# Tuning a nanobody against a halobacterial CGCGG protein

The target is a CGCGG family rSAM-modified RiPP protein from Halobacteria, or possibly one domain of it.

Target sequence: MTTDSRPADHDRETPDSATDRVHDTSWSANLEHPRHAADRDLVVSEAVAAVEHTTAGHHVNLVTHGDHGHPETYLYDALAERFDGVAYEYVEQCGCGGHVTRVYVE

The binder is a 125-residue nanobody, numbered sequentially rather than by an antibody scheme.

Starting sequence: EVQLVESGGGLVQPGGSLRLSCAASGVTFRNFAMGWFRQAPGKGREFVATHSIFLNRDRTNYADSVKGRFTISRDNAGNSVYLQMNSLRAEDTAVYYCLFRRLIVYRRGERPSYWGQGTQVTVSS

Structure prediction before any mutation:
């Protein structure tokens, strides 16, 4: 799909909000806004929304605020509780300090 | 049921070395991560290192605080992970917990993560 050829530019420059729209290409959700630093529950709820808004056959990179530490300690159980048929891997801590988890839907 | 057994902790002087081991039993998964987190008194559980395999691709990640001093490795034949800890510092003192996490959740509510009971590492002169 030609629309898939542009996710990297879109993902790097201006990741979409987790709740703005359903994504039919692979994308990144920015969960390291200042409001996320103050509120870990918001990080979790918006991560769930980002996965919900990702169509089958695609992935979302969840970029979680570094102030909450590694997402294994608070996020992955919540994802497993809510979704069938997902795979998720920890990719890296980016230079921005955020933690990148890639969630593959179906 | 997945069970994790850590070993190799102990008391060591600053600058010394220890090697931690973790054996996972009850596992048949091919897409999983294993690694180490640690918890010092009064603190939350902190990431140390992980090694994961997903669709024949492996990834290794280290916390910045341990890069260059700690090395994670895995037993190719079994579900064991090792942490070689060199140039140990007082700040490395903690209970070290082995993590096993499956990377694919087929059904909602499947438990993805398993933690060991921990092994104490104390770096003190």
């Amino acid at each position: 799909m030609t629309t898939d050829s542009r996710p990297a530019d879109h993902d790097r420059e201006t990741p979409d909000s987790a709740t703005d729209r359903v994504h039919d290409t692979s994308w990144s959700a920015n969960l390291e806004h200042p409001r996320h630093a103050a509120d870990r529950d918001l990080v979790v709820s918006e991560a769930v929304a980002a996965v919900e808004h990702t169509t089958a056959g695609h992935h979302v990179n969840l970029v979680t605020h570094g102030d909450h530490g590694h997402p294994e300690t608070y996020l992955y159980d919540a994802l497993a509780e809510r979704f069938d048929g997902v795979a998720y891997e920890y990719v890296e801590q980016c230079g921005c300090g955020g933690h990148v988890t890639r969630v593959y839907v179906e | 049921e997945v069970q994790l057994v850590e070993s190799g902790g102990g008391l060591v002087q600053p600058g010394g070395s220890l090697r931690l081991s973790c054996a996972a039993s009850g596992v048949t998964f091919r897409n999983f991560a294993m690694g180490w987190f640690r918890q010092a008194p009064g603190k939350g559980r902190e990431f140390v290192a992980t090694h994961s395999i997903f669709l024949n691709r492996d990834r290794t990640n280290y916390a910045d605080s341990v890069k260059g001093r700690f090395t994670i490795s895995r037993d190719n034949a079994g579900n064991s992970v090792y942490l070689q800890m060199n140039s140990l510092r007082a700040e490395d003192t903690a209970v070290y917990y082995c993590l096993f996490r499956r990377l694919i959740v087929y059904r909602r509510g499947e438990r993805p993560s398993y933690w060991g009971q921990g092994t104490q590492v104390t770096v003190s002169s």

The site on the target includes a helical stretch from Glu72 to Arg82, a strand from Val86 to Glu92, and nearby strand and loop residues. Every structure and outcome here comes from computational prediction, and none is measured. Each step mutates the best design so far, called the parent, and is compared with it.

## Step 1: Leu103→Lys

Problem: Leu103, in the binder's CDR3, shares a backbone hydrogen bond with target Tyr88. Is the Leu103→Lys variant predicted to bind better or worse than the parent?

Solution: Much worse, and the model cannot place it reliably. Lysine can make the same backbone bond, so the contacts leave this unexplained.

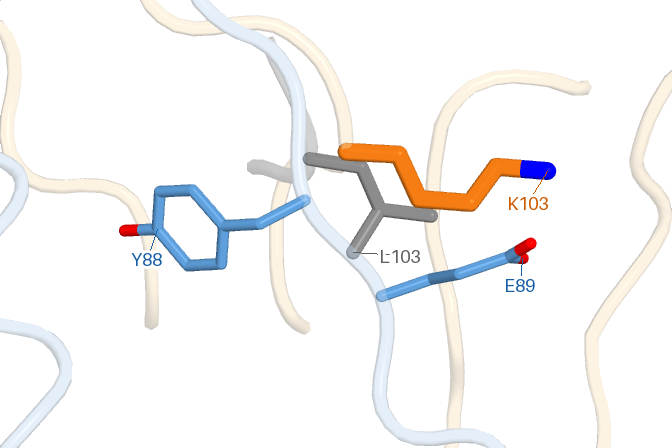
Leu103→Lys near target Tyr88 and Glu89, with the old side chain gray, the new one orange and target residues blue. These views use one predicted model apiece and draw its polar contacts as dashes; the text counts only contacts that most of the models share.

## Step 2: Arg101→His

Problem: CDR3's Arg101 rests against target Glu72, Tyr76 and Tyr88, forming a salt bridge with Glu72. Does predicted binding go up, down or stay flat with histidine?

Solution: Down. His101 hydrogen-bonds to Glu72 and still touches Tyr76, but the salt bridge and Tyr88 contact disappear. It probably lacks the necessary reach and charge.

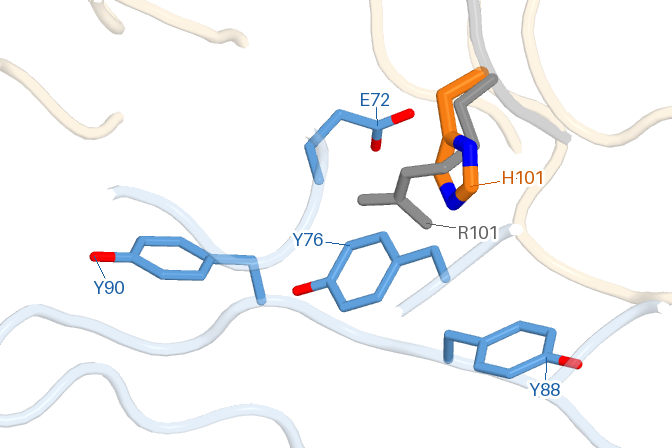
Arg101→His with target Glu72, Tyr76, Tyr88 and Tyr90.

## Step 3: Arg101→Gln

Problem: The parent still has Arg101 against target Glu72, Tyr76 and Tyr88. Is glutamine expected to enhance affinity, reduce it or leave it unchanged?

Solution: The predicted reduction is large, with no dependable complex. Glutamine can donate hydrogen bonds, but that seems a poor substitute for a long, positive side chain.

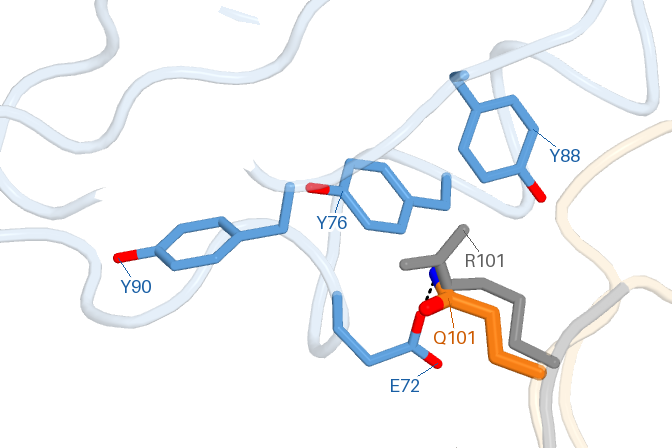
Arg101→Gln with target Glu72, Tyr76, Tyr88 and Tyr90.

## Step 4: Tyr106→Arg

Problem: CDR3's Tyr106 only grazes target Asp84 and Gly85. What verdict describes the predicted effect of arginine on binding?

Solution: Improvement, and this becomes the parent. Arg106 makes a backbone hydrogen bond with target Gly85, while binder Arg59 loses its packing against target Glu89. Positive charge may suit this acidic neighborhood, although Arg106 forms no salt bridge.

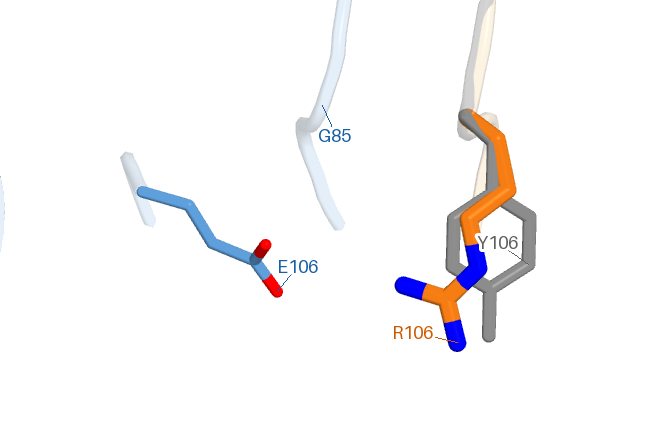
Tyr106→Arg with target Gly85 and Glu106.

## Step 5: Phe54→His + Leu99→Lys + Arg101→Leu

Problem: CDR2's Phe54 covers target Ala87, Glu89 and Tyr104, and CDR3's Leu99 touches target Glu72. Arg101 now also pairs with target Asp77 and hydrogen-bonds to Tyr88. Should we expect this variant to bind better or worse?

Solution: Far worse, with no credible modelled pose. Losing Arg101 is a likely contributor given the earlier steps, but the mutations cannot be separated.

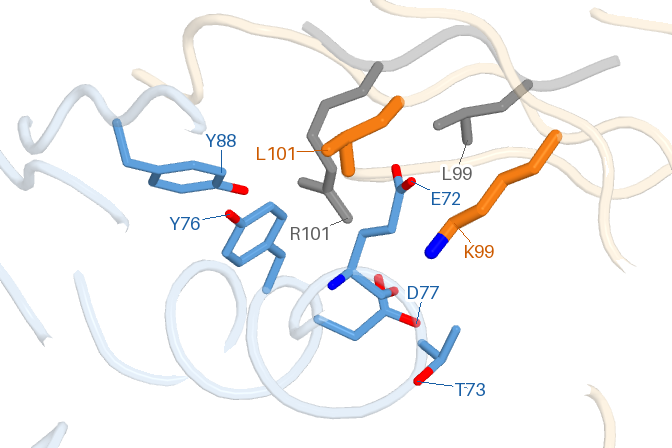
Arg101→Leu and Leu99→Lys with target Glu72, Thr73, Tyr76, Asp77 and Tyr88.

## Step 6: Leu99→Pro + Arg106→Tyr + Ser113→Phe

Problem: In CDR3, Leu99 meets target Glu72, Arg106 bonds to the backbone of target Gly85, and Ser113 brushes target Glu72 and Asp77. Up, down or flat for predicted binding?

Solution: Sharply down, and the placement becomes uncertain. Besides undoing step 4, the variant may distort the base of CDR3 with proline or crowd it with phenylalanine.

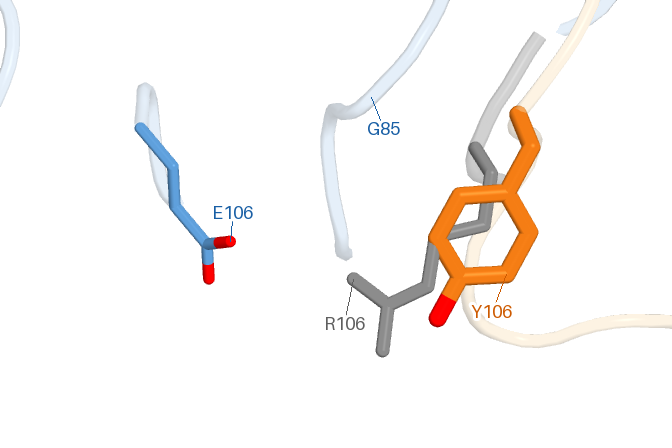
Arg106→Tyr with target Gly85 and Glu106.

## Step 7: Arg59→Glu

Problem: CDR2's Arg59 forms a salt bridge with target Glu89 and touches Val91, but lies near the target's positive Arg102. In the model, is glutamate affinity-enhancing, affinity-reducing or neutral?

Solution: Strongly affinity-reducing, leaving no trustworthy pose. Replacing attraction to Glu89 with repulsion probably outweighs any benefit near target Arg102.

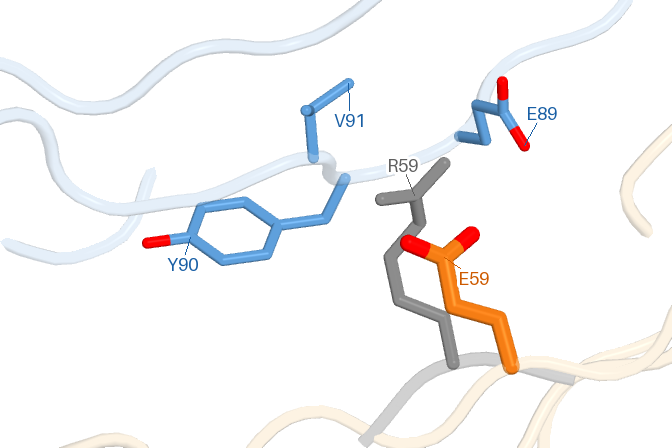
Arg59→Glu with target Glu89, Tyr90 and Val91.

## Step 8: Arg101→Ser + Leu103→Gln + Gly109→Leu

Problem: Within CDR3, Arg101 pairs with target Glu72 and Asp77, while Leu103 and Gly109 make backbone bonds with target Tyr88 and Ala80, respectively. What is the predicted consequence for binding?

Solution: Decline. It is a steep one, and no convincing complex emerges. Positions 101 and 103 have each proved sensitive alone, so either could be responsible, and Leu109 may contribute.

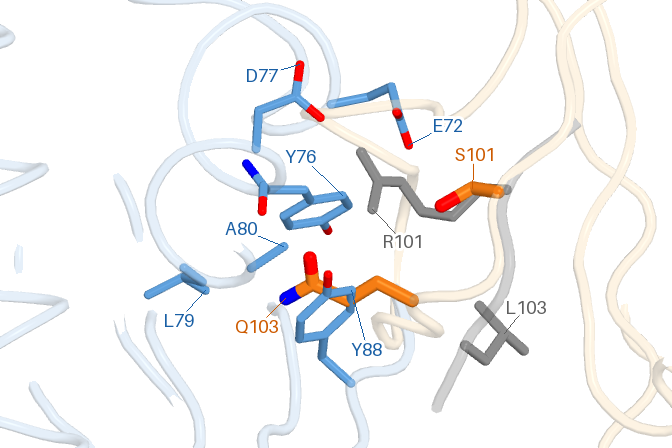
Arg101→Ser and Leu103→Gln laid onto the parent's pose, with target Glu72, Tyr76, Asp77, Leu79, Ala80 and Tyr88.

## Step 9: Leu55→Arg

Problem: CDR2's Leu55 has no consistent contact with the target. Would the arginine variant be predicted to bind better or worse?

Solution: Better, so it takes over as the parent. Arg55 forms a salt bridge with target Glu106. The gain likely comes from adding a charge pair where there was no steady contact to lose.

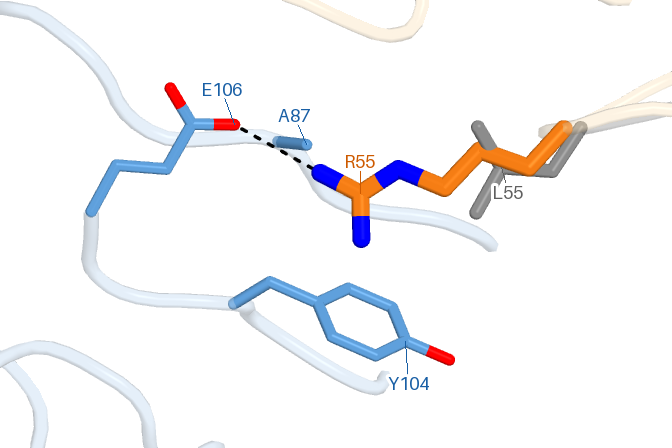
Leu55→Arg with target Ala87, Tyr104 and Glu106.

## Step 10: Ile104→Phe

Problem: CDR3's Ile104 lightly touches target Val86 and Ala87. Does phenylalanine send computed binding up, down or leave it flat?

Solution: Essentially flat, and the parent stays. The ring lies against target Gly85, Val86 and Ala87, but this extra contact apparently adds little.

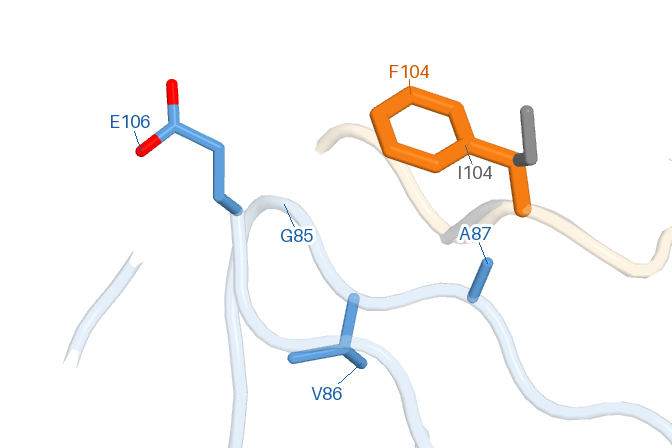
Ile104→Phe with target Gly85, Val86, Ala87 and Glu106.

## Step 11: Arg59→Met

Problem: Binder Arg59 lies along target Glu89 and Val91, pairing with Glu89's charge. Would you categorise methionine's predicted effect on affinity as enhancing, reducing or neutral?

Solution: Reducing. Met59 keeps the Val91 contact but loses Glu89, and binder Asn61 loses its hydrogen bond to Val91's backbone. Length without charge appears insufficient.

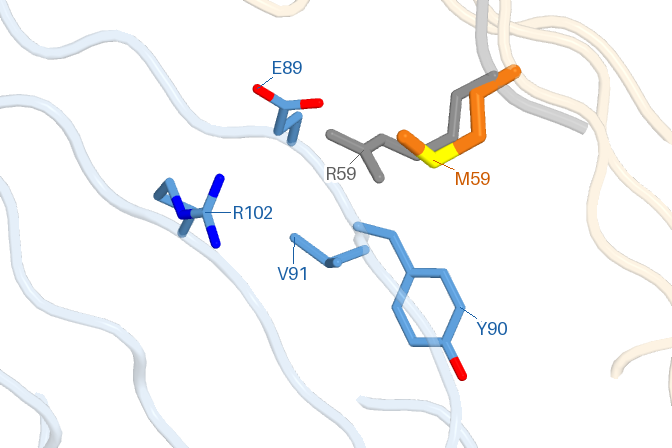
Arg59→Met with target Glu89, Tyr90, Val91 and Arg102.

## Step 12: Arg101→Phe + Ile104→Asn + Ser113→Thr

Problem: In the parent's CDR3, Arg101 engages target Glu72, Tyr76 and Tyr88's backbone, Ile104 skims target Val86 and Ala87, and Ser113 hydrogen-bonds to target Glu72. Which word sums up the expected change in binding?

Solution: Decline. The predicted drop is large, and the model settles on no reliable pose. Removing Arg101's charge is again a plausible cause, though it is not isolated here.

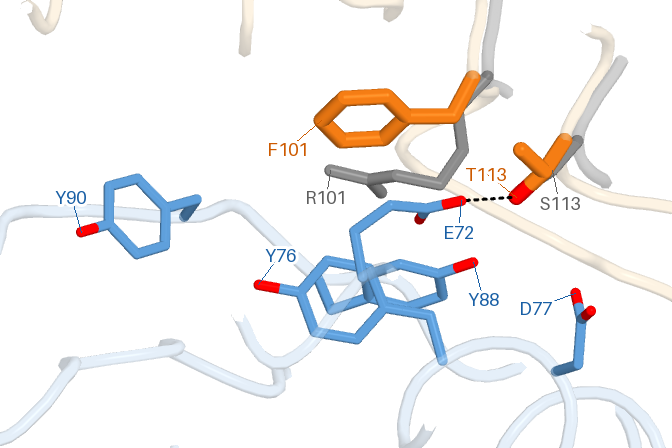
Arg101→Phe and Ser113→Thr with target Glu72, Tyr76, Asp77, Tyr88 and Tyr90.

## Step 13: Gly109→Ala

Problem: CDR3's Gly109 has a backbone hydrogen bond with target Ala80. Is the alanine variant modelled to bind better or worse?

Solution: Neither, it is about the same, and glycine stays. The Ala80 bond disappears, while binder Arg101 gains a hydrogen bond to target Tyr88 and binder Arg108 touches target Glu81. These shifts may cancel out.

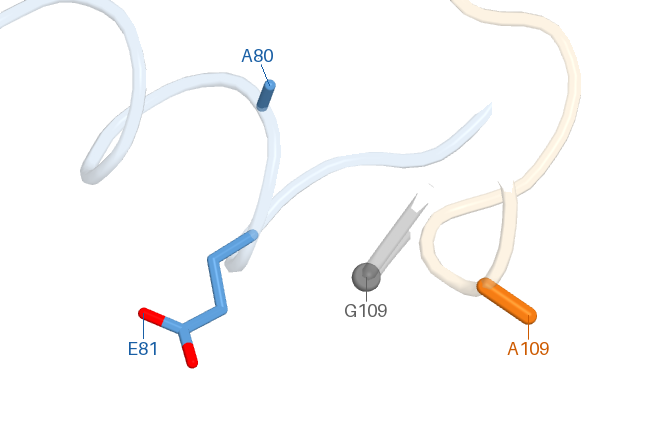
Gly109→Ala with target Ala80 and Glu81.

## Step 14: Phe54→Arg + Ile104→His + Gly109→Pro

Problem: Binder Phe54 sits on target Ala87, Glu89 and Tyr104. Binder Ile104 grazes target Val86 and Ala87, and Gly109 bonds to target Ala80. Is the binding prediction up, down or flat?

Solution: Far down. Arg54 retains only target Tyr104, Pro109 loses Ala80, and binder Arg106 lets go of target Gly85. His104 contacts target Ala87 and hydrogen-bonds to Glu106, which apparently cannot offset the lost packing and backbone bonds.

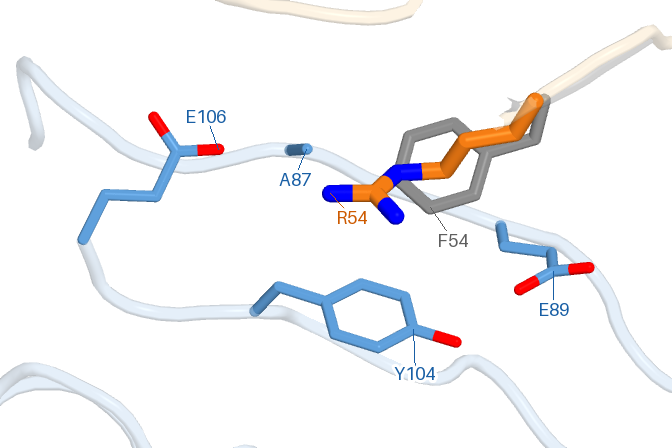
Phe54→Arg with target Ala87, Glu89, Tyr104 and Glu106.

## Step 15: Phe54→Leu + Asp58→Tyr + Val105→Leu

Problem: In CDR2, Phe54 covers target Ala87, Glu89 and Tyr104, while Asp58 has no lasting target contact. CDR3's Val105 nestles against target Ala80 and Tyr88, with backbone bonds to Gly85 and Val86. Is this set predicted to be affinity-enhancing, affinity-reducing or neutral?

Solution: Affinity-enhancing, and all three mutations carry forward. Leu54 keeps the same partners, Tyr58 makes no steady contact, and Leu105 adds packing against target Val86. Binder Arg101 and Arg102 gain hydrogen bonds to target Tyr88, while binder Arg106 and Arg108 lose some contacts with the target's Phe83–Gly85 loop. Fuller hydrophobic packing or removal of a negative charge could help, but no single mutation can take the credit.

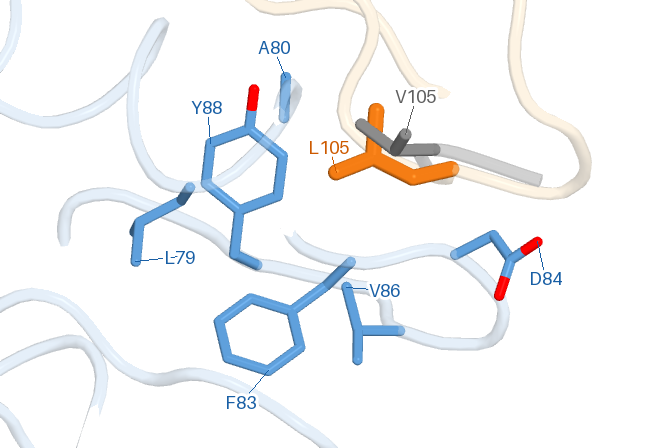
Val105→Leu with target Leu79, Ala80, Phe83, Asp84, Val86 and Tyr88.

## Step 16: Arg59→Tyr

Problem: Binder Arg59 still touches target Glu89 and Val91, with its salt bridge to Glu89 intact. What does tyrosine do to predicted binding?

Solution: Decline. Tyr59 preserves the packing against both residues but cannot form the salt bridge. Together with glutamate and methionine, this points to positive charge as the important feature.

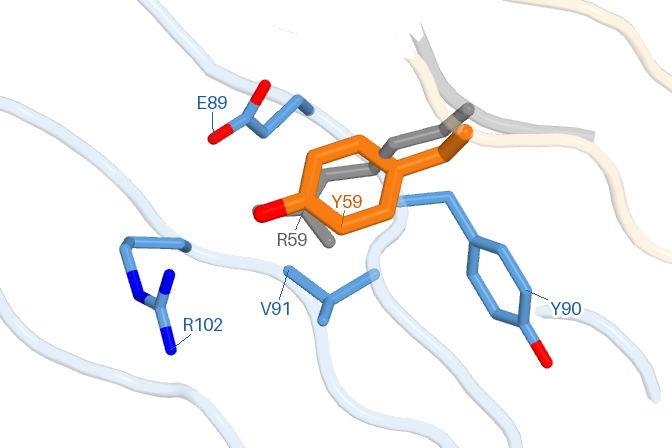
Arg59→Tyr with target Glu89, Tyr90, Val91 and Arg102.

## Step 17: Ile104→Ala

Problem: Binder Ile104 remains in slight contact with target Val86 and Ala87. Is the alanine variant expected to bind better or worse?

Solution: Neither, the prediction is about level, so isoleucine stays. Ala104 grazes the same residues, while binder Arg55 picks up target Tyr104 and binder Leu103 settles against target Tyr88. With phenylalanine also neutral, size seems to matter little here.

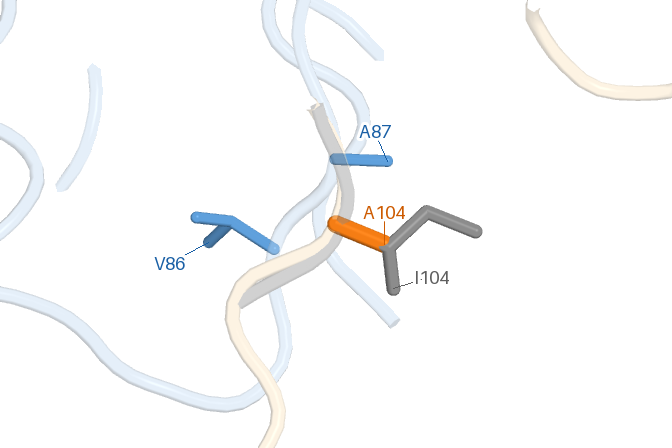
Ile104→Ala with target Val86 and Ala87.

## Step 18: Leu54→Asn + Arg57→Tyr + Arg59→Leu

Problem: In CDR2, Leu54 covers target Ala87, Glu89 and Tyr104. Arg57 and Arg59 both form salt bridges with Glu89, and Arg57 also hydrogen-bonds to Tyr104. Up, down or flat for modelled binding?

Solution: Steeply down. Asn54 only brushes Glu89, Tyr57 offers it a hydrogen bond, and Leu59 skims target Tyr90 and Val91. Binder Arg55 also loses its bridge to target Glu106. New contacts from binder Gly109 and Pro112 to the target helix apparently cannot replace CDR2's charge pairs and packing.

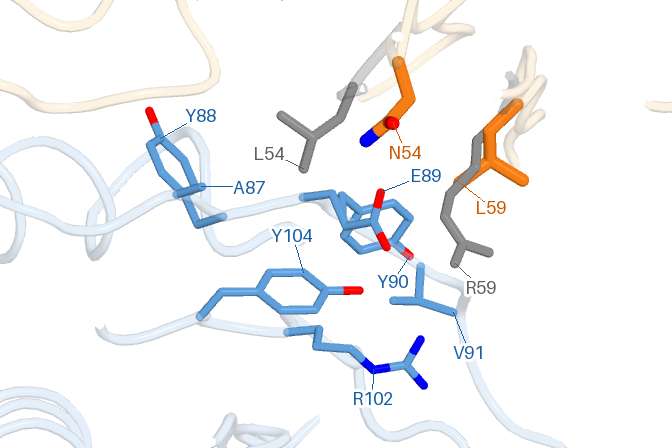
Arg59→Leu and Leu54→Asn with target Ala87, Tyr88, Glu89, Tyr90, Val91, Arg102 and Tyr104.

## The best design

The best design comes from step 15 and carries Phe54→Leu + Leu55→Arg + Asp58→Tyr + Val105→Leu + Tyr106→Arg. It is predicted to bind far better than the starting nanobody, with a confidently modelled interface.

Final sequence: EVQLVESGGGLVQPGGSLRLSCAASGVTFRNFAMGWFRQAPGKGREFVATHSILRNRYRTNYADSVKGRFTISRDNAGNSVYLQMNSLRAEDTAVYYCLFRRLILRRRGERPSYWGQGTQVTVSS

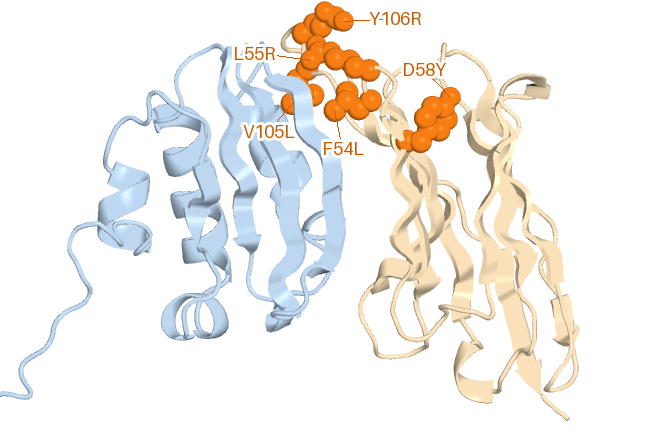
The final complex, with the target pale blue, the binder pale orange and side chains that differ from the start as orange spheres.

## What this target wants from a binder

The predictions favor arginines facing the target's acidic residues: binder Arg101 at Glu72 and Asp77, Arg59 at Glu89, and Arg55 at Glu106. Binder Arg57 also pairs with Glu89, though it is never mutated alone. Arginine is preferred to tyrosine at binder position 106 too, for less clear reasons.

They also favor hydrophobic side chains at binder positions 54 and 105, though the evidence comes from combined mutations. Leu54 covers target Ala87, Glu89 and Tyr104, while Leu105 fits against Ala80, Val86 and Tyr88. Binder Leu103 and Leu105 hold CDR3 to the target's backbone at Gly85, Val86 and Tyr88. Framework residues Phe37, Phe47 and Trp115, all untested, add packing around target His70, Glu72 and Thr73.

Binder position 104 accepts alanine or phenylalanine, and 109 accepts alanine, without predicted gain. The predictions argue against lysine at 103, against reversing the charge at 59, and against trading Arg59 or Arg101 for neutral side chains, even ones that preserve some packing.